User: What surface does my 65-residue minibinder cover? The target is a Phage-Barnase-EndoU-ColicinE5/D-RelE like nuclease 3 domain-containing protein from Clostridium, possibly just one domain of it.

Target: MRREYKAYKKVGKIKISISELLEPDFSRTVYASPGVINHIKKRHGRQLTKKIKDNIIDTIEKIIKAPEYVGLDYKRGNGGSLELVKKIDNVILLLGLEIDLEDKYIYVATMYPITISKMNARIYKNRLVEINCIEMKESIL

Starting binder: ESEEAIVYALITAFGNSIVRVPSEREAERGFRRLRRALRRLGYSEESTEEIIRFFRREYRERRRR

Here is the predicted structure of the unmutated complex.
């Protein structure tokens, strides 16, 4: 079995193993291929600040380390998908992560800015959940 | 940013993902997966079933709309 992803850039670790939530025995390490980094710059660079565009890896690491909102789709892709949202330098960034069940790793699928209107719509539709929301904790229990 | 807070958010996001599926059969498969995940995370059987019951109720309410 080829493990090509191991040569990819390691961009952080999720605080909780997504594999424990979706599948056992996954590492929490998140990988980013050179191709996805180039894609983000070319596809979304005009919508990003120069600081973010010049520091894509650092930006991804910041989002993974301390996300402010999370979305999860347990059926998407090969093993589920995770969206992490954080406001950085007055830009609301959505980081899309996906799971490769065959090779058992998590990788960056995309990153792009969203408007506050689009973020609020996702929250209203229960597609994003605010981390550290007191009301959410109380309603679950 | 405690680990507990992100775990709660992820469990909520997981449950919300199940509530959005169109078929009851797929939703029940999702609830079985969520149940297993909660038990792996160390939730008691009682707490696990309480959480599942909450999202099953949300699913039924969404179907009425």
């Amino acid at each position: 079995m080829r493990r090509e992803y191991k040569a990819y850039k390691k961009v952080g670790k999720i605080k909780i193993s997504i594999s424990e939530l979706l599948e056992p025995d996954f590492s929490r390490t998140v990988y980013a291929s050179p191709g996805v980094i180039n894609h983000i710059k070319k596809r979304h660079g005009r919508q990003l600040t120069k600081k973010i565009k010049d520091n894509i890896i650092d930006t991804i690491e910041k989002i993974i380390k301390a996300p402010e909102y999370v979305g999860l789709d347990y059926k998407r892709g090969n093993g589920g998908s995770l969206e992490l949202v954080k406001k950085i330098d007055n830009v609301i960034l959505l980081l899309g992560l996906e799971i490769d069940l065959e090779d058992k790793y998590i990788y960056v699928a995309t990153m792009y800015p969203i408007t506050i209107s689009k973020m609020n719509a996702r929250i209203y539709k229960n597609r994003l959940v605010e981390i550290n929301c007191i009301e959410m904790k109380e309603s679950i229990l | 940013e405690s680990e507990e807070a992100i775990v709660y958010a992820l469990i909520t996001a997981f449950g919300n993902s199940i509530v959005r599926v169109p078929s009851e059969r797929e939703a029940e498969r999702g609830f079985r997966r969520l149940r297993r995940a909660l038990r792996r995370l160390g939730y008691s059987e009682e707490s696990t079933e309480e959480i599942i019951r909450f999202f099953r109720r949300e699913y039924r309410e969404r179907r009425r709309r």

Model: It covers a largely hydrophobic surface that includes target L21, the strand around G71, the loop residue Y74 and the stretch from V129 to I140. Binder helix 1 makes most of the contacts, helix 2 adds polar ones around target E23, and helix 3 reaches target I140. All structures and binding outcomes here are computed, with nothing measured.

User: With the starting design as the current lead, is Y8N+T12I+Y43F a stronger binder?

Model: No, it is predicted to be far weaker. Binder Y8 normally rests on target K137 and binder T12 on target V129 and M136, while binder Y43 has no steady partner. The variant has no reliable pose, so the cause is unclear.

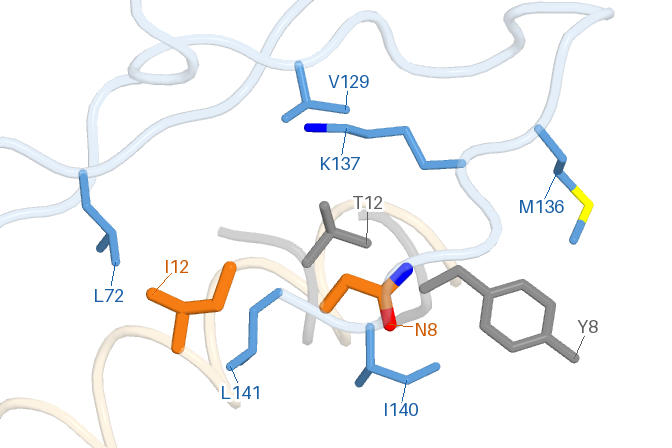
Y8N+T12I near target V129, M136 and K137, with old side chains gray, new ones orange and target residues blue. Throughout, dashed lines are the polar contacts of just the one model drawn; the discussion ignores those that don't recur across predictions.

User: Evaluate T12L+F14I against the current lead.

Model: It probably underperforms by a wide margin. Leucine 12 adds target I140, but isoleucine 14 keeps only target L21 and L72, losing Y74, and the pose shifts. Losing the aromatic ring may outweigh the new contact.

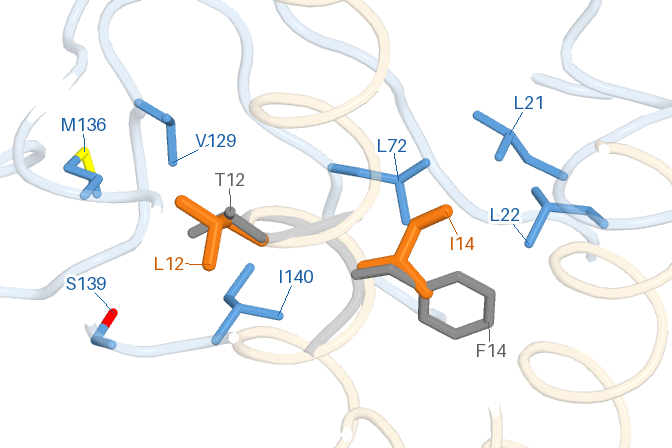
T12L+F14I beside target L21, L72, M136 and I140.

User: Would F14R+F55Y outcompete the current lead?

Model: No, it would plausibly lose badly, and its placement is uncertain. Binder F14 lies among target L21, L72 and Y74, and binder F55 against target I140. Adding a charge and a hydroxyl may disfavor these hydrophobic contacts.

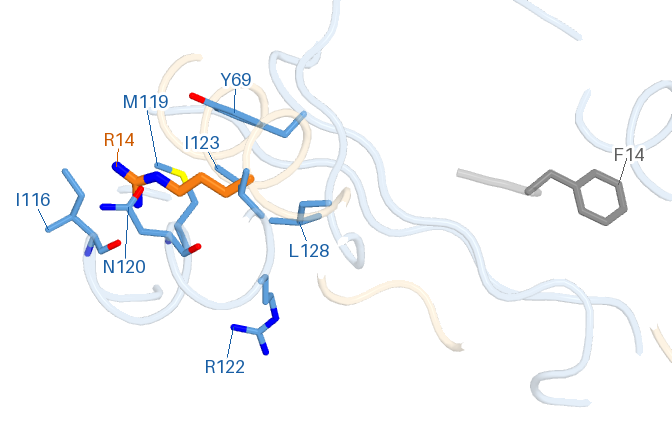
F14R laid onto the earlier pose, with target Y69, M119 and R122.

User: Should Y8D+A13L be avoided?

Model: Yes, predicted binding drops sharply, with no dependable pose. Aspartate removes the ring lying against target K137. Binder A13 sits directly on target G71, where leucine may not fit.

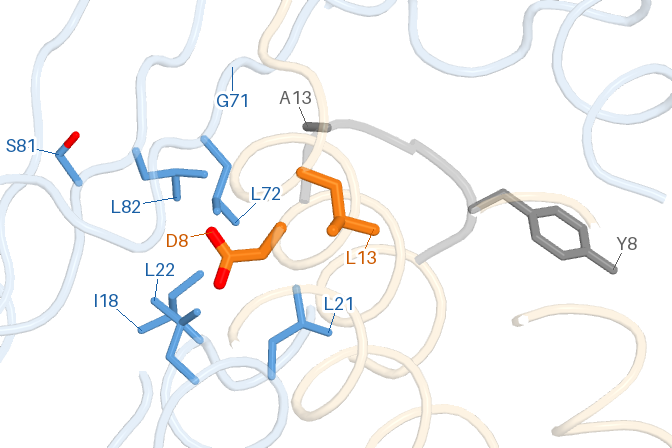
Y8D+A13L laid onto the earlier pose, with target L21, G71 and L72.

User: Is E1Q+P22R expected to keep, gain or lose binding?

Model: It is likely to gain binding, and becomes the current lead. Binder E1 only grazes target N132, whereas glutamine hydrogen-bonds to the backbone of target P67 and lies against I131. Binder position 22 has no steady contact either way. That points to glutamine, although neither mutation is tested alone.

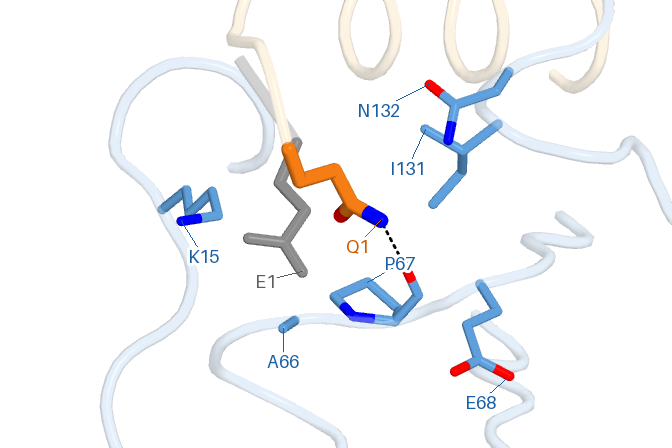
E1Q beside target P67, I131 and N132.

User: Is I6L+Y8N+T12I stronger than this new lead?

Model: Yes, it is predicted to be stronger, and all three mutations carry forward. Leucine 6 keeps target K15, I18 and I131. Asparagine 8 gives up packing against target K137 and L141, while isoleucine 12 adds target I140 to V129 and M136. Binder N16 loses its hydrogen bond to target N126. Broader hydrophobic contact at position 12 may outweigh these losses.

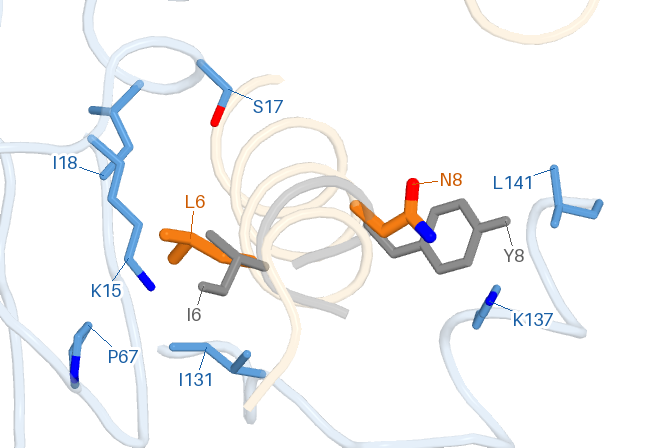
I6L+Y8N beside target K15, I18, I131 and K137.

User: How does V7A+R33E+Y43F compare with the current lead?

Model: It probably falls far short, and no convincing pose emerges. Binder V7 only brushes target S17, but binder R33 forms a salt bridge with target E23 and a hydrogen bond to the backbone of Y74. Glutamate could turn that attraction into repulsion.

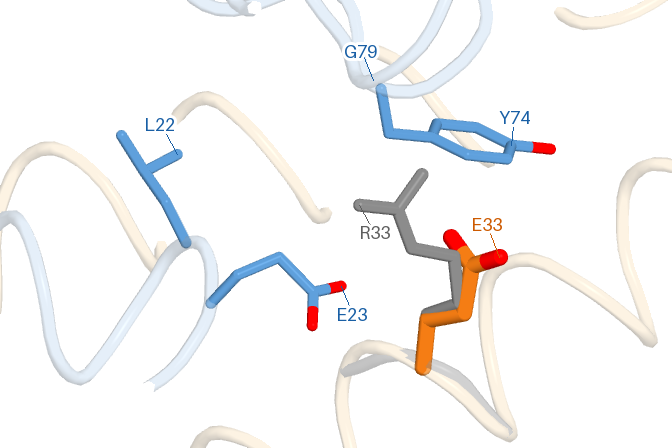
R33E laid onto the earlier pose, near target E23 and Y74.

User: Would F14Y+R33V+R40Y outcompete the current lead?

Model: No, plausibly it would lose. Tyrosine 14 drops target L21, which valine 33 picks up in place of arginine's polar contacts. Binder R40 hydrogen-bonds to the backbones of target E20, L21 and L22, whereas tyrosine merely grazes E20. New packing elsewhere apparently cannot compensate.

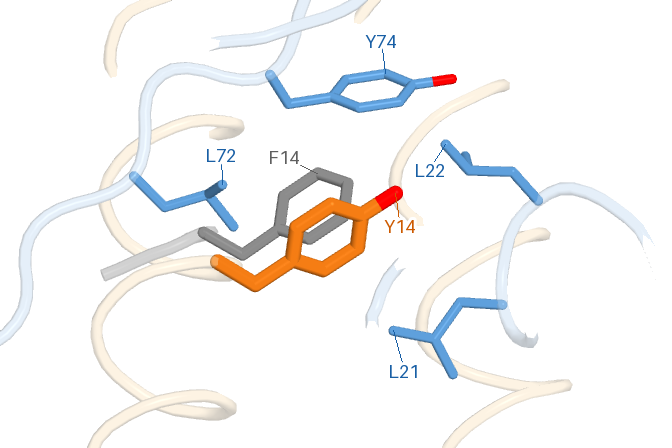
F14Y beside target L21, L72 and Y74.

User: Should R33E+Y43F be avoided?

Model: Yes, computed binding falls steeply, again without a reliable pose, so this loss does not require V7A. Repulsion from target E23 remains plausible, but Y43F could also contribute.

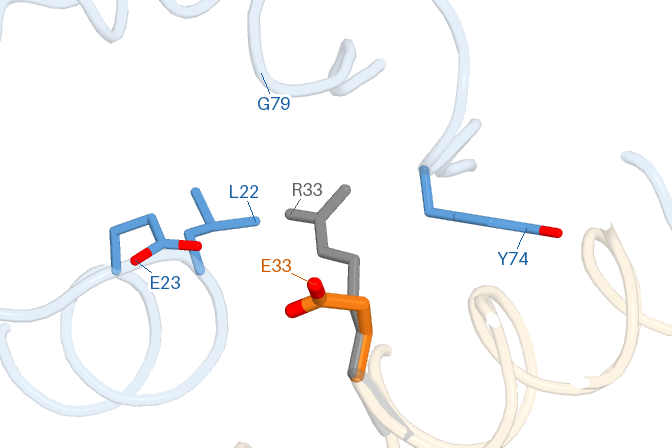
R33E overlaid on the earlier pose, with target L22, E23 and Y74.

User: Would L6Y+G30T+R40F keep, gain or lose binding?

Model: It is likely to lose a great deal. Tyrosine 6 adds target P67 and threonine 30 hydrogen-bonds to target Y74, but binder S17 and E26 lose their hydrogen bonds to that tyrosine, and binder I18 loses its packing there. Phenylalanine 40 touches target S17 but cannot donate arginine's hydrogen bonds.

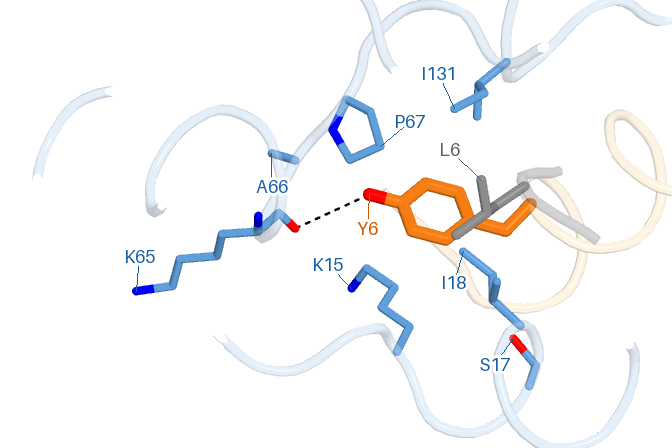
L6Y beside target K15, I18, P67 and I131.

User: Is E4D+A5F+I11V stronger than the current lead?

Model: No, it is modelled as far weaker, in a different pose. The shorter aspartate loses the salt bridge to target K137, phenylalanine trades target N132 for I131, C133 and I134, and valine loses a faint touch on target L21. Bulk at position 5 may displace the helix.

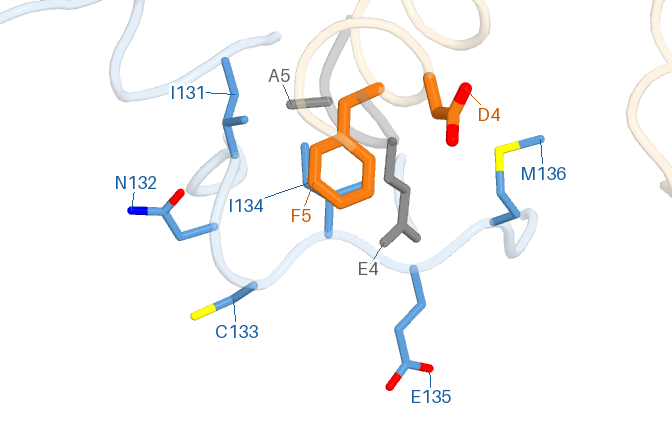
A5F+E4D near target I131, I134 and M136, with the old binder laid onto the new pose.

User: Evaluate F14M+Y43F against the current lead.

Model: It probably does much worse, with no trustworthy pose. Methionine is hydrophobic but lacks the flat ring that meets target L21, L72 and Y74. Its effect cannot be separated from that of Y43F here.

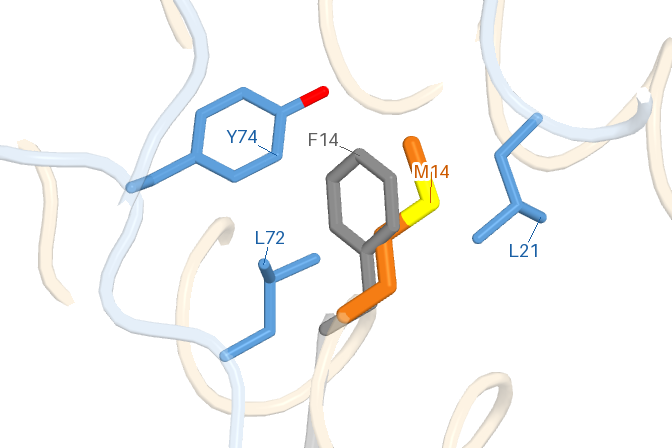
F14M near target L21, L72 and Y74.

User: Would V7A+F14M outcompete the current lead?

Model: No, it is expected to lose heavily. Alanine gives up only a glancing contact with target S17. Methionine keeps target L21 and L72 but loses Y74, as isoleucine does, and binder R40 loses its hydrogen bond to target L21. Phenylalanine seems best shaped to span this patch.

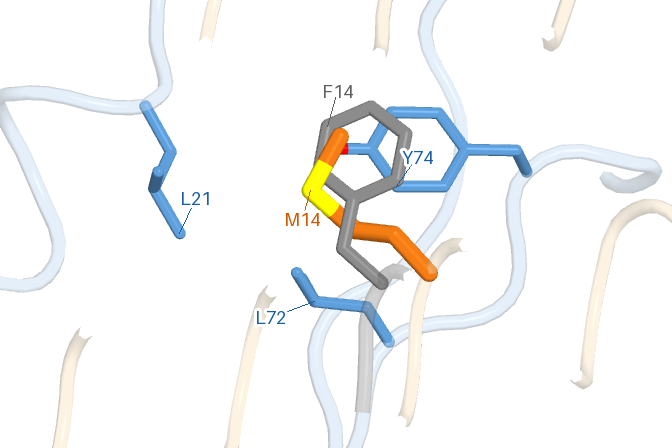
F14M with target L21, L72 and Y74.

User: Should Y43F+R65Q be avoided?

Model: Yes, predicted binding drops greatly and the pose is unresolved. Neither original residue steadily touches the target, so contacts do not explain this. Every variant containing Y43F lacks a reliable pose, suggesting that the hydroxyl may support the binder's own fold.

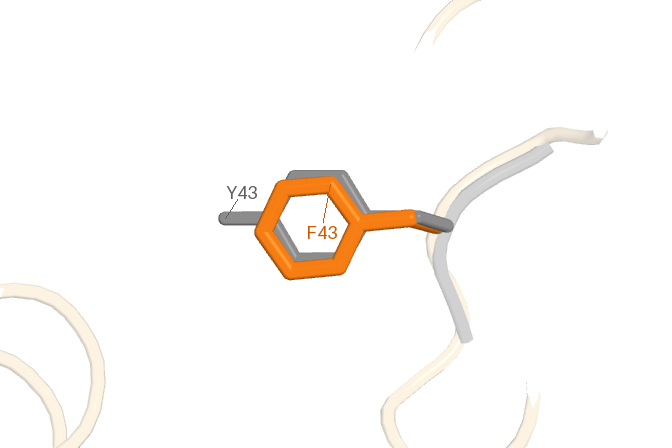
Y43F laid onto the earlier pose, with no target residue close enough to draw.

User: Is R20S+L41P expected to keep, gain or lose binding?

Model: A large loss is likely. Serine gives up arginine's hydrogen bond to target N126 and its packing against R127, though it also removes a like-charge pairing. Proline loses target S17 and L21 and may distort helix 2. Gains elsewhere, including binder N16 bonding to target N126 again, appear insufficient.

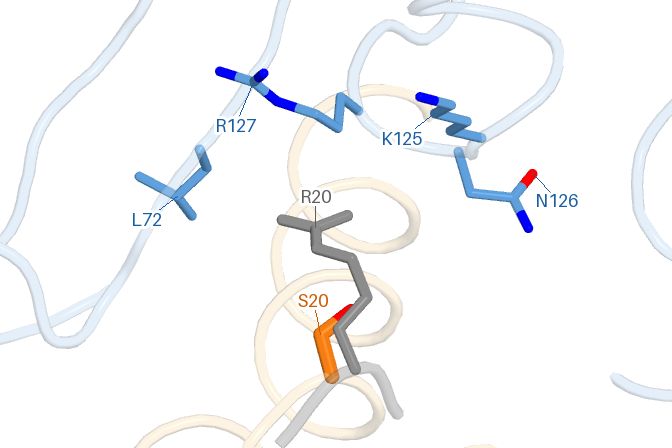
R20S beside target N126 and R127.

User: Is E4D+A13L+R40T stronger than the current lead?

Model: No, it is predicted to be much weaker, with no settled placement. The mutations put at risk the salt bridge to target K137, the close fit over G71 and the backbone hydrogen bonds around L21. Both A13L variants fare badly, consistent with crowding, but neither isolates it.

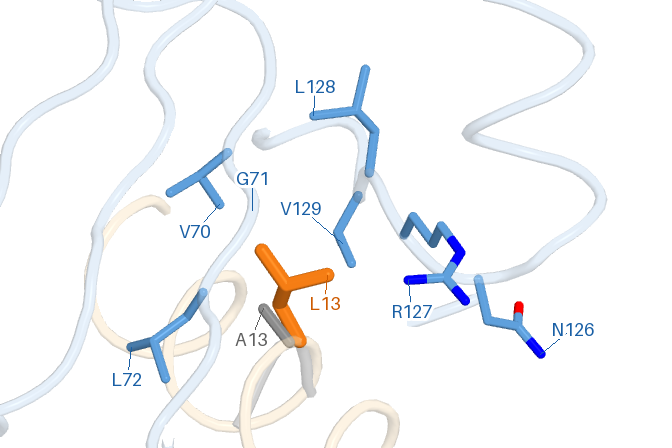
A13L laid onto the earlier pose, near target V70, G71 and L72.

User: How does Q1I+E3Y+L10M affect the binder?

Model: It probably trails the current lead by far, and its pose is uncertain. In the lead, binder Q1 touches target A66, binder E3 hydrogen-bonds to target S17, and binder L10 rests on target I18 and V70. Tyrosine may be unable to engage both the serine's backbone and side chain as glutamate does.

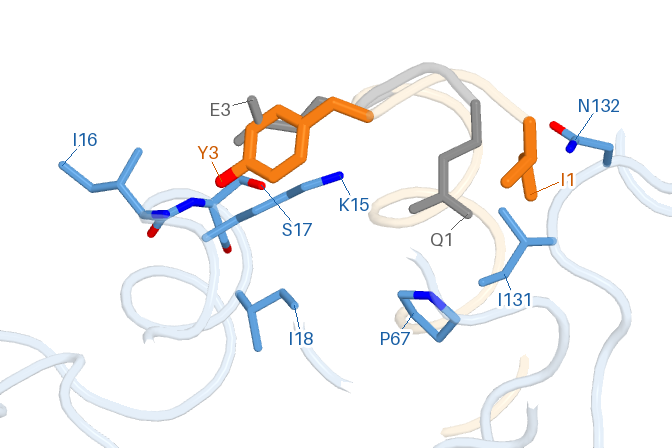
Q1I+E3Y laid onto the earlier pose, near target K15, S17 and P67.

User: Would L10V+S17Q+A37L outcompete the current lead?

Model: No, it would plausibly lose by a lot. Valine 10 trades target I18 and V70 for L21, glutamine 17 loses the hydrogen bond to the backbone of target Y74, and leucine 37 meets target E20 instead of L21. Binder E26 also loses its bond to target Y74. The size changes may upset a close fit.

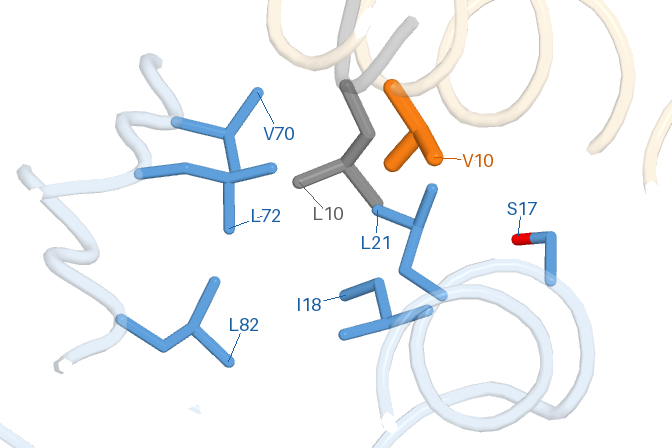
L10V beside target I18, L21 and V70.

User: Should I18W+A37L be avoided?

Model: Yes, modelled binding falls sharply, without a credible pose. Binder I18 lies against target Y74 and binder A37 against target L21. Both replacements are larger and may hold the helices off the surface.

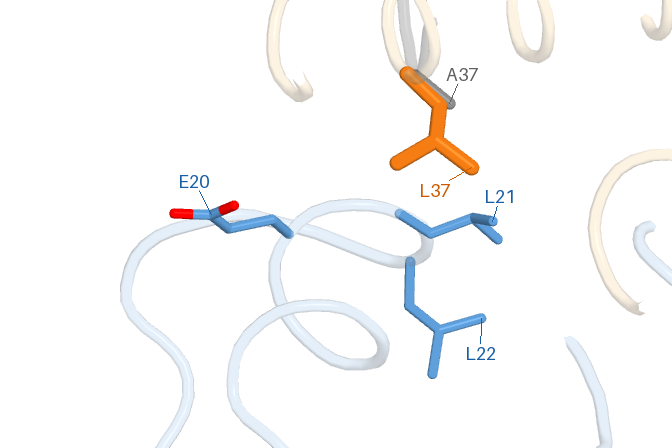
A37L laid onto the earlier pose, near target E20, L21 and L22.

User: Which design comes out best, and what does this target want?

Model: The best is E1Q+I6L+Y8N+T12I+P22R, predicted to bind far better than the start, with a confidently modelled interface.

Final binder: QSEEALVNALIIAFGNSIVRVRSEREAERGFRRLRRALRRLGYSEESTEEIIRFFRREYRERRRR

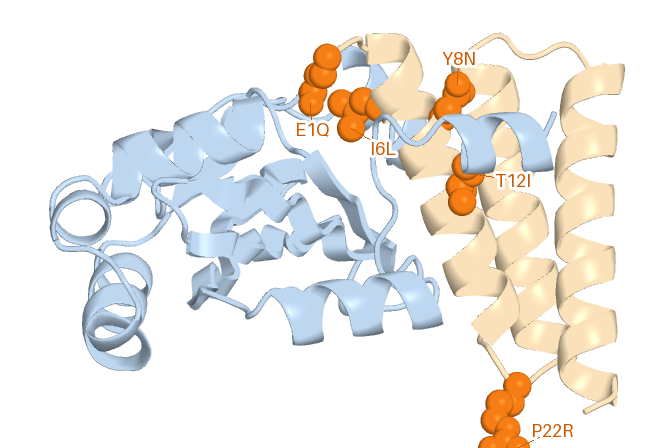
The final complex, with the target pale blue, the binder pale orange and side chains that differ from the start as orange spheres.

The predictions favor a hydrophobic face on binder helix 1: leucines at 6 and 10 against target I18, isoleucine at 12 reaching target I140, and phenylalanine at 14 spanning target L21, L72 and Y74. Small alanines seem to suit binder positions 13 and 37, over target G71 and L21.

Around that core, they favor polar side chains with matching partners. Binder E3 engages target S17, binder E4 pairs with target K137, and binder S17 and the E26 backbone hydrogen-bond to target Y74. Binder arginines 20, 33 and 40 all reach target backbone, with R33 also pairing with target E23.

Because every mutation comes in a group, these preferences are inferences. With that limit, the predictions favor keeping binder F14, Y43 and those arginines, and avoiding extra bulk at 5, 13 and 37, negative charge at 33 and proline within helix 2.